# Optimizing a minibinder against an endonuclease/exonuclease/phosphatase family protein

The target is an endonuclease/exonuclease/phosphatase family protein from the Solemya velum gill symbiont.

Target sequence: THNILQWNCRGFRANYEELGLLVQKYNPKVICLQETFLPLNSSFTLKNYTAYHDTSTSIFIHNTVHHTPISLNTPLSVTAVRVTLHKVITICSVYLPPKQQLQLSDLDTLVSQLPSPQLLLGDFNGANQLWGSASNNSRGDLIENFITNNNLCLFNDKSPTFLHSGHGTFSLIDFSISDPSLFLDFEWSVEDATFLSF

Starting binder sequence: MKLKLVQLLAAVIKLRNDDGTITEKKRYIELENGNVTSEDIKKVIKLLRKIYDKMSEEEKKRVSILMFPETVLKEE

In silico complex, binder last:
Amino acid sequence: THNILQWNCRGFRANYEELGLLVQKYNPKVICLQETFLPLNSSFTLKNYTAYHDTSTSIFIHNTVHHTPISLNTPLSVTAVRVTLHKVITICSVYLPPKQQLQLSDLDTLVSQLPSPQLLLGDFNGANQLWGSASNNSRGDLIENFITNNNLCLFNDKSPTFLHSGHGTFSLIDFSISDPSLFLDFEWSVEDATFLSF
Amino acid sequence: MKLKLVQLLAAVIKLRNDDGTITEKKRYIELENGNVTSEDIKKVIKLLRKIYDKMSEEEKKRVSILMFPETVLKEE
Repeated sequence: THNILQWNCRGFRANYEELGLLVQKYNPKVICLQETFLPLNSSFTLKNYTAYHDTSTSIFIHNTVHHTPISLNTPLSVTAVRVTLHKVITICSVYLPPKQQLQLSDLDTLVSQLPSPQLLLGDFNGANQLWGSASNNSRGDLIENFITNNNLCLFNDKSPTFLHSGHGTFSLIDFSISDPSLFLDFEWSVEDATFLSF
Repeated sequence: MKLKLVQLLAAVIKLRNDDGTITEKKRYIELENGNVTSEDIKKVIKLLRKIYDKMSEEEKKRVSILMFPETVLKEE
């Protein structure tokens, strides 16, 4: 089973014990975190995981999983790793703060650095009627253009969800953006609201 | 007239044509309790796959899909 846990932790140190409970329950192969707010020079890991950190995002990979980190040239808060699950995919943890100035080229340049097939998980903070918002904002329009220009797929259901790639599951997704081959082949799962963390 | 709010799980397929125009197709299911379940997602994916599998390999390189919950008004 290849479980991917996606969680916006809203401050890693404040919510570390809750993360521990989720890890114990699900034993995920991959953990994608947003809003970690780790101090600049801090290094943090979980037992049995190798950790990769950027400013506000992290990816933890279970030590049994073959993987290669991806070096990114970007001002965005993102962490990316190429992982071997039942197939080789690129996973990118993304946090785009709502007030951050964002150009379409920032997203296009990010995805050009991610080998296909790719899966971007996290919080993009854009409003668009195409994914259930009452109105569009400029960020939401920009994200829509990014998706269509790069031939990607978006899923947003605003409730806790799990992503299951035949042998993988994850929970608590704000947005998933993925290569069409991954999008159509994933087994998507929804989990109980008791696993939401804020 | 009687109207009611209906919750959907919807998906939009966007295909970029050679002339630069966008062809859109929309598929959806009605949600029983307003919450998206794994079974709801499977149903929509099945509908999407029917469309996607009929596309040529060149068309598949130009497709985007957005799946999301939606609320609409419907006459009873």

Every structure and every effect on binding described here comes from computation, not experiment.

## Round 1: Leu48→Ala + Phe68→Leu

Where Leu48→Ala + Phe68→Leu is made, the binder's predicted affinity slips. Leu48, in the binder's first helix, grazes target Phe183 and Leu184, while alanine reaches only Leu184. On the binder's third strand, Leu68 keeps the phenylalanine's contacts with target Leu130 and Trp131 and adds Leu154.

Nearby, binder Ile65 gains contact with target Leu184 but loses a backbone hydrogen bond to Leu152, and binder Leu66 leaves target Ile147. The strand may be less well seated, though either substitution could be responsible. The starting design remains the baseline, the best design so far.

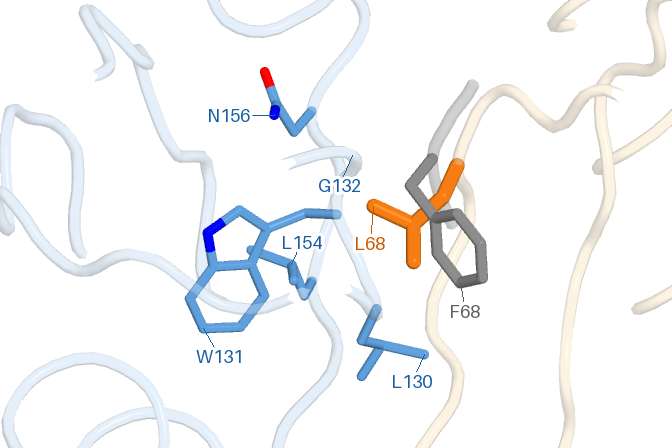
Binder Phe68→Leu near target Leu130, Trp131 and Leu154, with the old side chain gray, the new one orange and target residues blue. These views use one predicted model apiece and draw its polar contacts as dashes; a bond that most other predictions lack is treated as absent in the text.

## Round 2: Lys14→His + Ser38→Val

If the binder is edited by Lys14→His + Ser38→Val, it is expected to bind less strongly. Lys14, on the first strand, forms a salt bridge with target Glu144, whereas the shorter, mostly neutral histidine only brushes Thr148. Ser38, in the first helix, hydrogen-bonds to the backbone of target Val190; valine has no hydroxyl and simply rests against Ser189. Binder Leu66 also loses target Ile147. The missing polar interactions plausibly explain the decline, and the baseline stands.

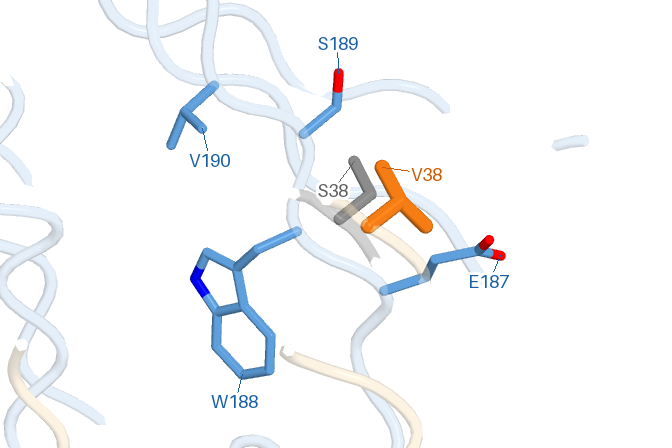
Binder Ser38→Val beside target Ser189 and Val190.

## Round 3: Ser38→Arg + Arg62→Pro

Built from the baseline, the Ser38→Arg + Arg62→Pro variant is predicted to be by far the weaker binder. It has no reliable placement on the target, so its contacts are unknown. Arginine may be too bulky where serine bonds to target Val190. Binder Arg62 only skims target Asn151, but proline could distort the second helix, where it sits. Neither substitution is kept.

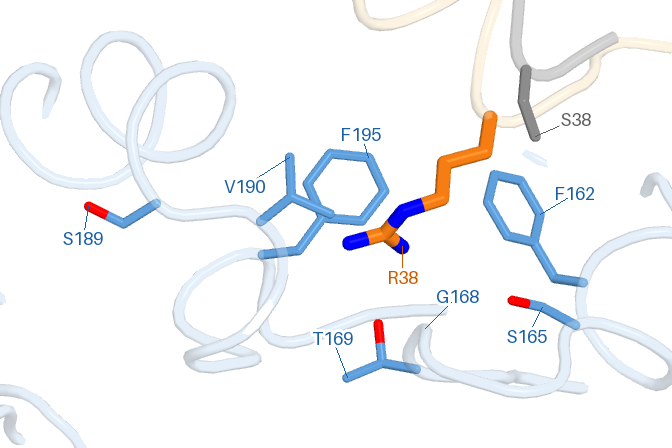
Binder Ser38→Arg with target Phe162, Ser189 and Val190.

## Round 4: Ser38→Asp + Ile65→Glu

Following Ser38→Asp + Ile65→Glu, computed affinity decreases sharply from the baseline, and no trustworthy complex emerges. Binder Ile65, on the third strand, pairs its backbone with target Leu152 and Leu154 and lays its side chain against Cys153 and Phe183. Burying a carboxylate there is probably costly. Aspartate also removes the hydroxyl of binder Ser38 near target Val190, and this round cannot separate the effects. The pair is discarded.

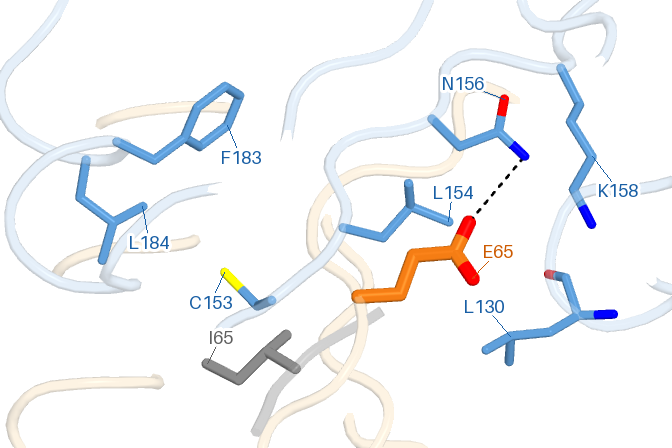
Binder Ile65→Glu with target Cys153, Leu154 and Phe183.

## Round 5: Ser64→Asp + Phe68→Glu

Where Ser64→Asp + Phe68→Glu is made, predicted affinity falls steeply, leaving the binding mode uncertain. On the third strand, Ser64 hydrogen-bonds to the backbone of target Ile147 and Leu152, and aspartate cannot replace it as a donor. Glutamate puts a charge where Phe68 covers the nonpolar target residues Leu130 and Trp131. Either change could be damaging, and the baseline is unchanged.

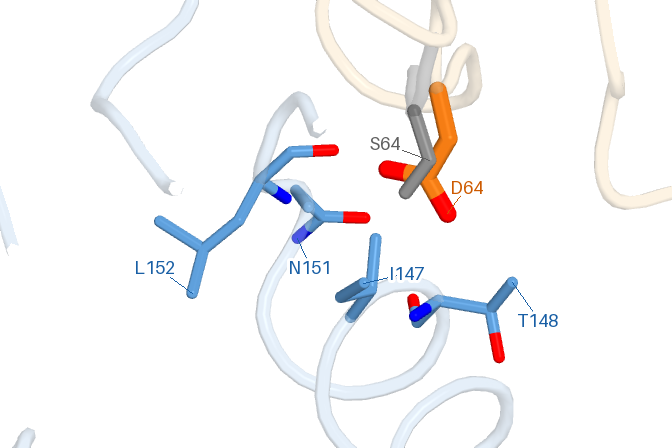
Binder Ser64→Asp, laid onto the baseline pose, near target Ile147 and Leu152.

## Round 6: Thr37→Gln + Leu48→Pro

If the binder receives Thr37→Gln + Leu48→Pro, it is predicted to bind far less strongly, with no dependable docking. Both original residues are peripheral: Thr37, in a loop, grazes target Val190, and Leu48 lightly meets target Phe183 and Leu184. Such faint contacts do not explain the loss. A likelier cause is proline disrupting the first helix, since it lacks a backbone amide hydrogen. Both substitutions are dropped.

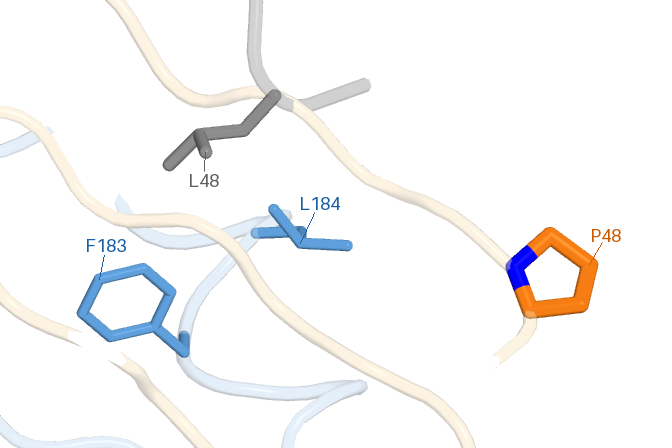
Binder Leu48→Pro, laid onto the baseline pose, beside target Phe183 and Leu184.

## Round 7: Lys14→Arg + Met67→Leu

The Lys14→Arg + Met67→Leu variant is modelled as a stronger binder than the baseline. Arg14 preserves the salt bridge to target Glu144, while its longer reach and extra donors allow a hydrogen bond to Thr148 and contact with Leu130. On the third strand, Leu67 retains methionine's backbone pairing with target Leu154 and Asn156 and its packing against Phe155 and Phe183. Binder Ile45 also gains target Trp188.

The new contacts point toward arginine, but neither substitution is tested alone. Both enter the baseline.

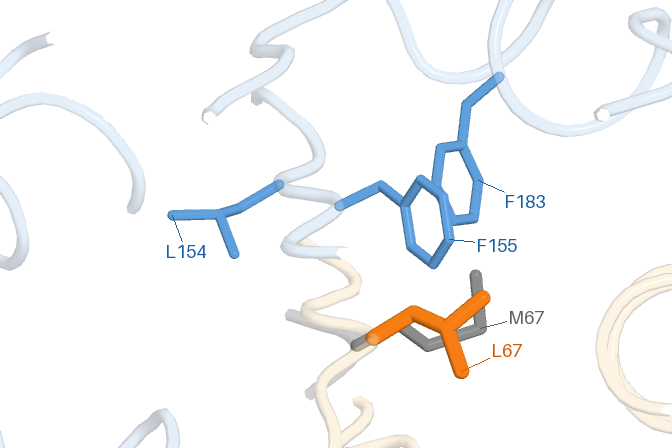
Binder Met67→Leu with target Leu154, Phe155 and Phe183.

## Round 8: Val36→Thr + Leu67→Arg

Following Val36→Thr + Leu67→Arg, expected affinity decreases greatly, and the complex cannot be modelled with confidence. Binder Val36, in a loop, only brushes target Asp157 and Val190, and threonine is similar in size. Arginine is the more suspect change, bringing a charge to the aromatic surface of target Phe155 and Phe183, which accommodates both methionine and leucine. The baseline stands.

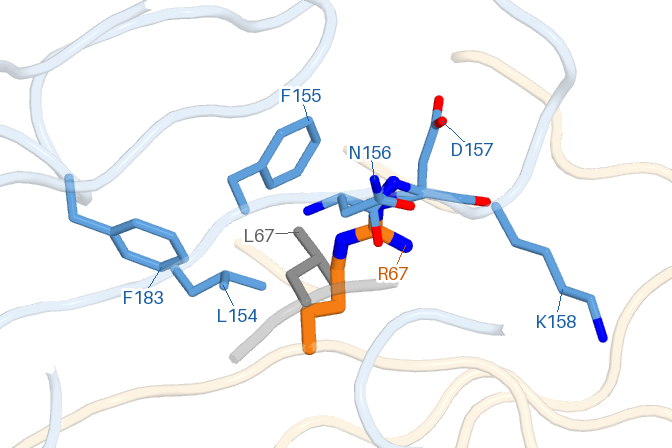
Binder Leu67→Arg with target Phe155, Asn156 and Phe183.

## Round 9: Ser38→Asp + Ser64→Asn

Where Ser38→Asp + Ser64→Asn is made, predicted affinity is roughly preserved. Asp38 keeps the bond to target Val190 and adds hydrogen bonds and packing with Ser189 and Glu191, although repulsion from Glu191 may offset these gains. Asn64, a neutral donor like serine, maintains the bonds to target Ile147 and Leu152. Backbone bonding to target Asn151 shifts from binder Lys61 to Lys60 and Val63.

The baseline stays, but the tolerance of Asp38 suggests that Glu65 is the main liability in round 4.

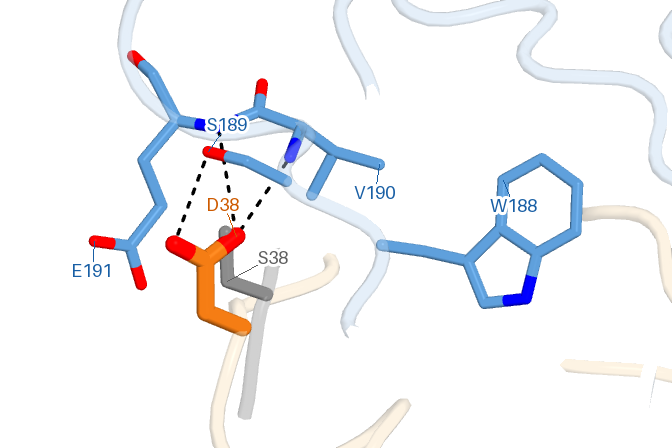
Binder Ser38→Asp beside target Ser189, Val190 and Glu191.

## Round 10: Ile45→Glu + Phe68→Tyr

If the binder is edited by Ile45→Glu + Phe68→Tyr, it is expected to bind much less strongly, and its position is unresolved. Ile45, in the first helix, lies against target Phe183 and Trp188, where glutamate would probably shed water without finding a compensating partner. Tyrosine adds a hydroxyl that may crowd the ring's fit against target Leu130, Trp131 and Gly132. Neither is carried forward.

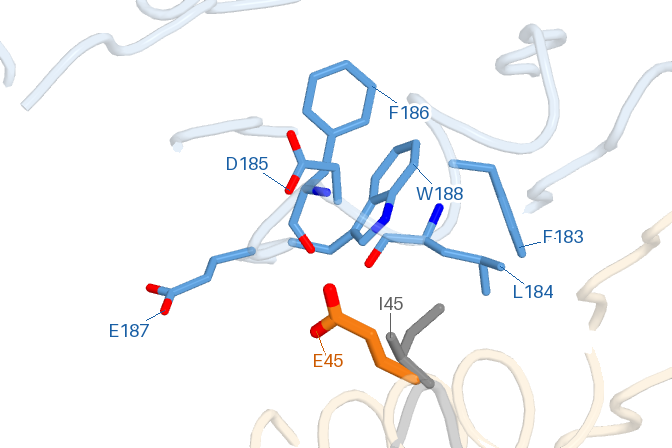
Binder Ile45→Glu, laid onto the baseline pose, near target Phe183 and Trp188.

## Round 11: Leu48→Gln + Phe68→His

Built from the baseline, the Leu48→Gln + Phe68→His variant is computed to be much the weaker binder, without a credible bound arrangement. Histidine offers target Leu130 and Trp131 a smaller, more polar ring. Leu48 makes little contact with the target, so glutamine might instead disturb the binder's own packing. Both substitutions reduce hydrophobicity, and both are set aside.

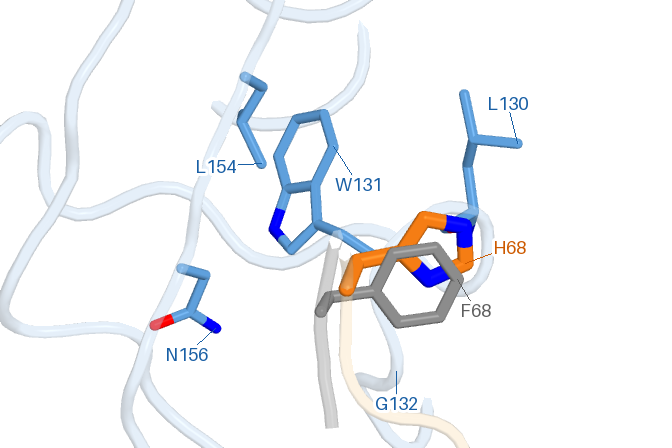
Binder Phe68→His, laid onto the baseline pose, near target Leu130, Trp131 and Gly132.

## Round 12: Arg62→Glu + Ile65→Leu

Following Arg62→Glu + Ile65→Leu, predicted affinity decreases sharply, and no reliable complex is found. Leucine is as hydrophobic as isoleucine, but lacks the β-branching that favors strands and may fit target Cys153 and Phe183 differently. Glutamate reverses the charge of a residue that hardly reaches target Asn151. The contacts do not account for so large a loss. The baseline is retained.

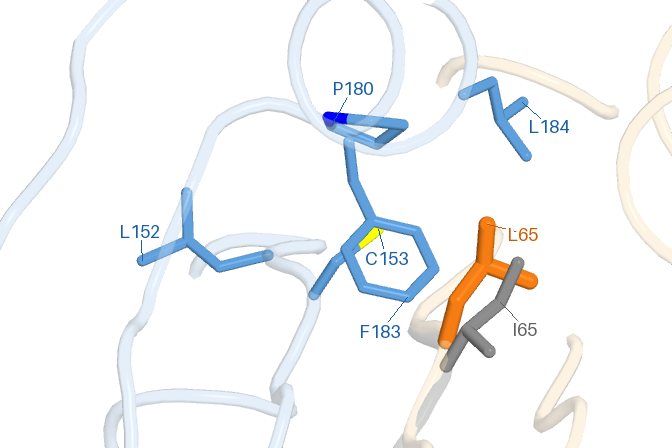
Binder Ile65→Leu with target Cys153, Pro180 and Phe183.

## Round 13: Ser38→Asp + Ile45→Met

Where Ser38→Asp + Ile45→Met is made, modelled affinity climbs. Asp38 again hydrogen-bonds to target Ser189, Val190 and Glu191, despite the nearby like charge. The flexible, nonpolar Met45 keeps target Phe183 and exchanges Trp188 for Leu184. Farther along the first helix, binder Arg49 gains a hydrogen bond to the backbone of target Phe186.

Comparison with round 9 hints that methionine matters, but Asp38 has a different partner there, so the credit remains uncertain. Both substitutions join the baseline.

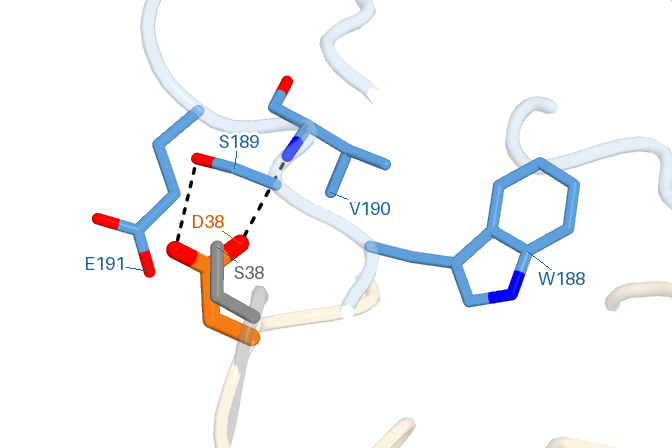
Binder Ser38→Asp with target Trp188, Ser189, Val190 and Glu191.

## Round 14: Val36→Pro + Leu66→Phe

If the binder receives Val36→Pro + Leu66→Phe, it is predicted to bind more strongly. On the third strand, Phe66 keeps leucine's contacts with target Leu130 and Trp131 and reaches Ile147 in place of Leu154; the larger ring may fill this nonpolar patch better. Pro36, like valine, only skims target Asp157 and Val190, but may stiffen its loop.

Next to it, binder Asn35 now bonds to the backbone of target Ser159 and meets Phe162, while binder Arg16 settles against target Thr148. Either substitution could contribute, and the variant becomes the baseline.

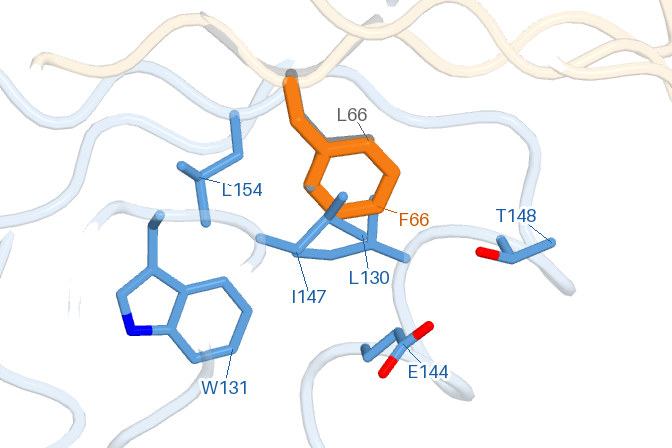
Binder Leu66→Phe with target Leu130, Trp131, Ile147 and Leu154.

## Round 15: Arg14→Lys + Asp38→Asn

The Arg14→Lys + Asp38→Asn variant is expected to be a weaker binder than the baseline. Lysine holds the salt bridge to target Glu144 but loses the hydrogen bond to Thr148. Asparagine still touches target Ser189 and bonds to Val190, yet gives up the Ser189 hydrogen bond and the contacts with Glu191.

Binder Arg16 and Ile41 also lose their packing with target Thr148 and Val190, respectively, and binder Asn35 loses its bond to target Ser159. These losses apparently outweigh any relief of charge repulsion, and the baseline stands.

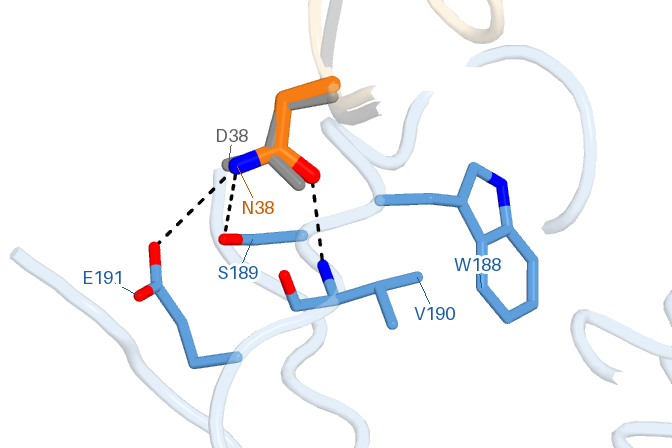
Binder Asp38→Asn beside target Ser189, Val190 and Glu191.

## Round 16: Arg49→Tyr + Tyr52→Lys

Following Arg49→Tyr + Tyr52→Lys, computed affinity decreases greatly, leaving no convincing bound structure. Both positions lie in the first helix. Arg49 hydrogen-bonds to the backbone of target Leu184 and Phe186, an arrangement tyrosine is unlikely to reproduce. Tyr52 covers target Pro180 and Leu184 with a broad ring that lysine lacks. Either loss could matter, and neither substitution is kept.

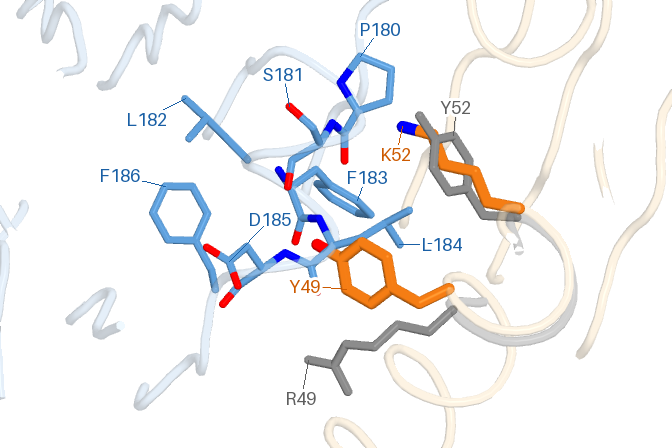
Binder Arg49→Tyr + Tyr52→Lys, laid onto the baseline pose, near target Pro180, Leu184 and Phe186.

## Round 17: Arg49→Ile + Phe66→Met

Where Arg49→Ile + Phe66→Met is made, predicted affinity drops steeply, and the binder's placement is again doubtful. The isoleucine side chain cannot hydrogen-bond to target Leu184 or Phe186, and methionine may cover target Leu130, Trp131 and Ile147 less fully than phenylalanine. Removal of binder Arg49 is shared with round 16, which suggests its importance without isolating it. The baseline is unchanged.

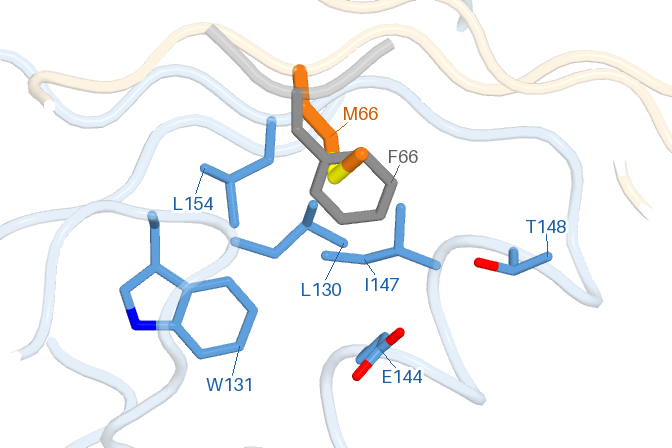
Binder Phe66→Met, laid onto the baseline pose, near target Leu130, Trp131 and Ile147.

## The final design and what the target favors

The best design is the baseline from round 14, carrying Lys14→Arg + Val36→Pro + Ser38→Asp + Ile45→Met + Leu66→Phe + Met67→Leu. It is predicted to bind far more strongly than the starting design, through a confidently modelled interface.

Final binder sequence: MKLKLVQLLAAVIRLRNDDGTITEKKRYIELENGNPTDEDIKKVMKLLRKIYDKMSEEEKKRVSIFLFPETVLKEE

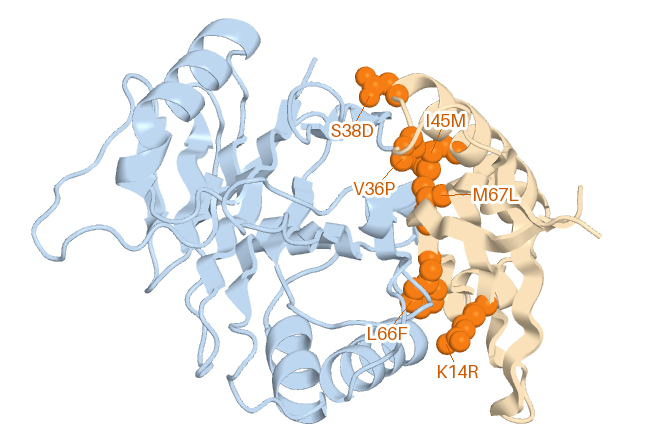
The whole final complex, with the target pale blue, the binder pale orange and side chains that differ from the start as orange spheres.

The predictions favor a binder strand that pairs with the backbone of target Leu154 and Asn156 and is hydrophobic on both faces. On one face, binder Ile65 and Leu67 meet target Cys153, Phe155 and Phe183. On the other, binder Phe66 and Phe68 cover target Leu130 and Trp131. Binder position 64 appears to suit a neutral hydrogen-bond donor, serine or asparagine.

Along the binder's first helix, the favored design sets Ile41, Met45 and Tyr52 against the nonpolar surface formed by target Phe155, Pro180, Phe183, Leu184 and Trp188. Polar contacts ring this core: binder Arg14 with target Glu144 and Thr148, binder Asp38 with target Ser189 through Glu191, binder Lys42 with target Glu187, and binder Arg49 with the target backbone at Leu184 and Phe186.

Because every round pairs substitutions, the cautions are inferences. The predictions disfavor charges at binder positions 45, 64, 65, 67 and 68, proline within the helices, and replacement of Arg49. Even conservative changes at binder Ile65 and Phe68 appear only in variants predicted to be weaker, so shape may matter there as much as hydrophobicity.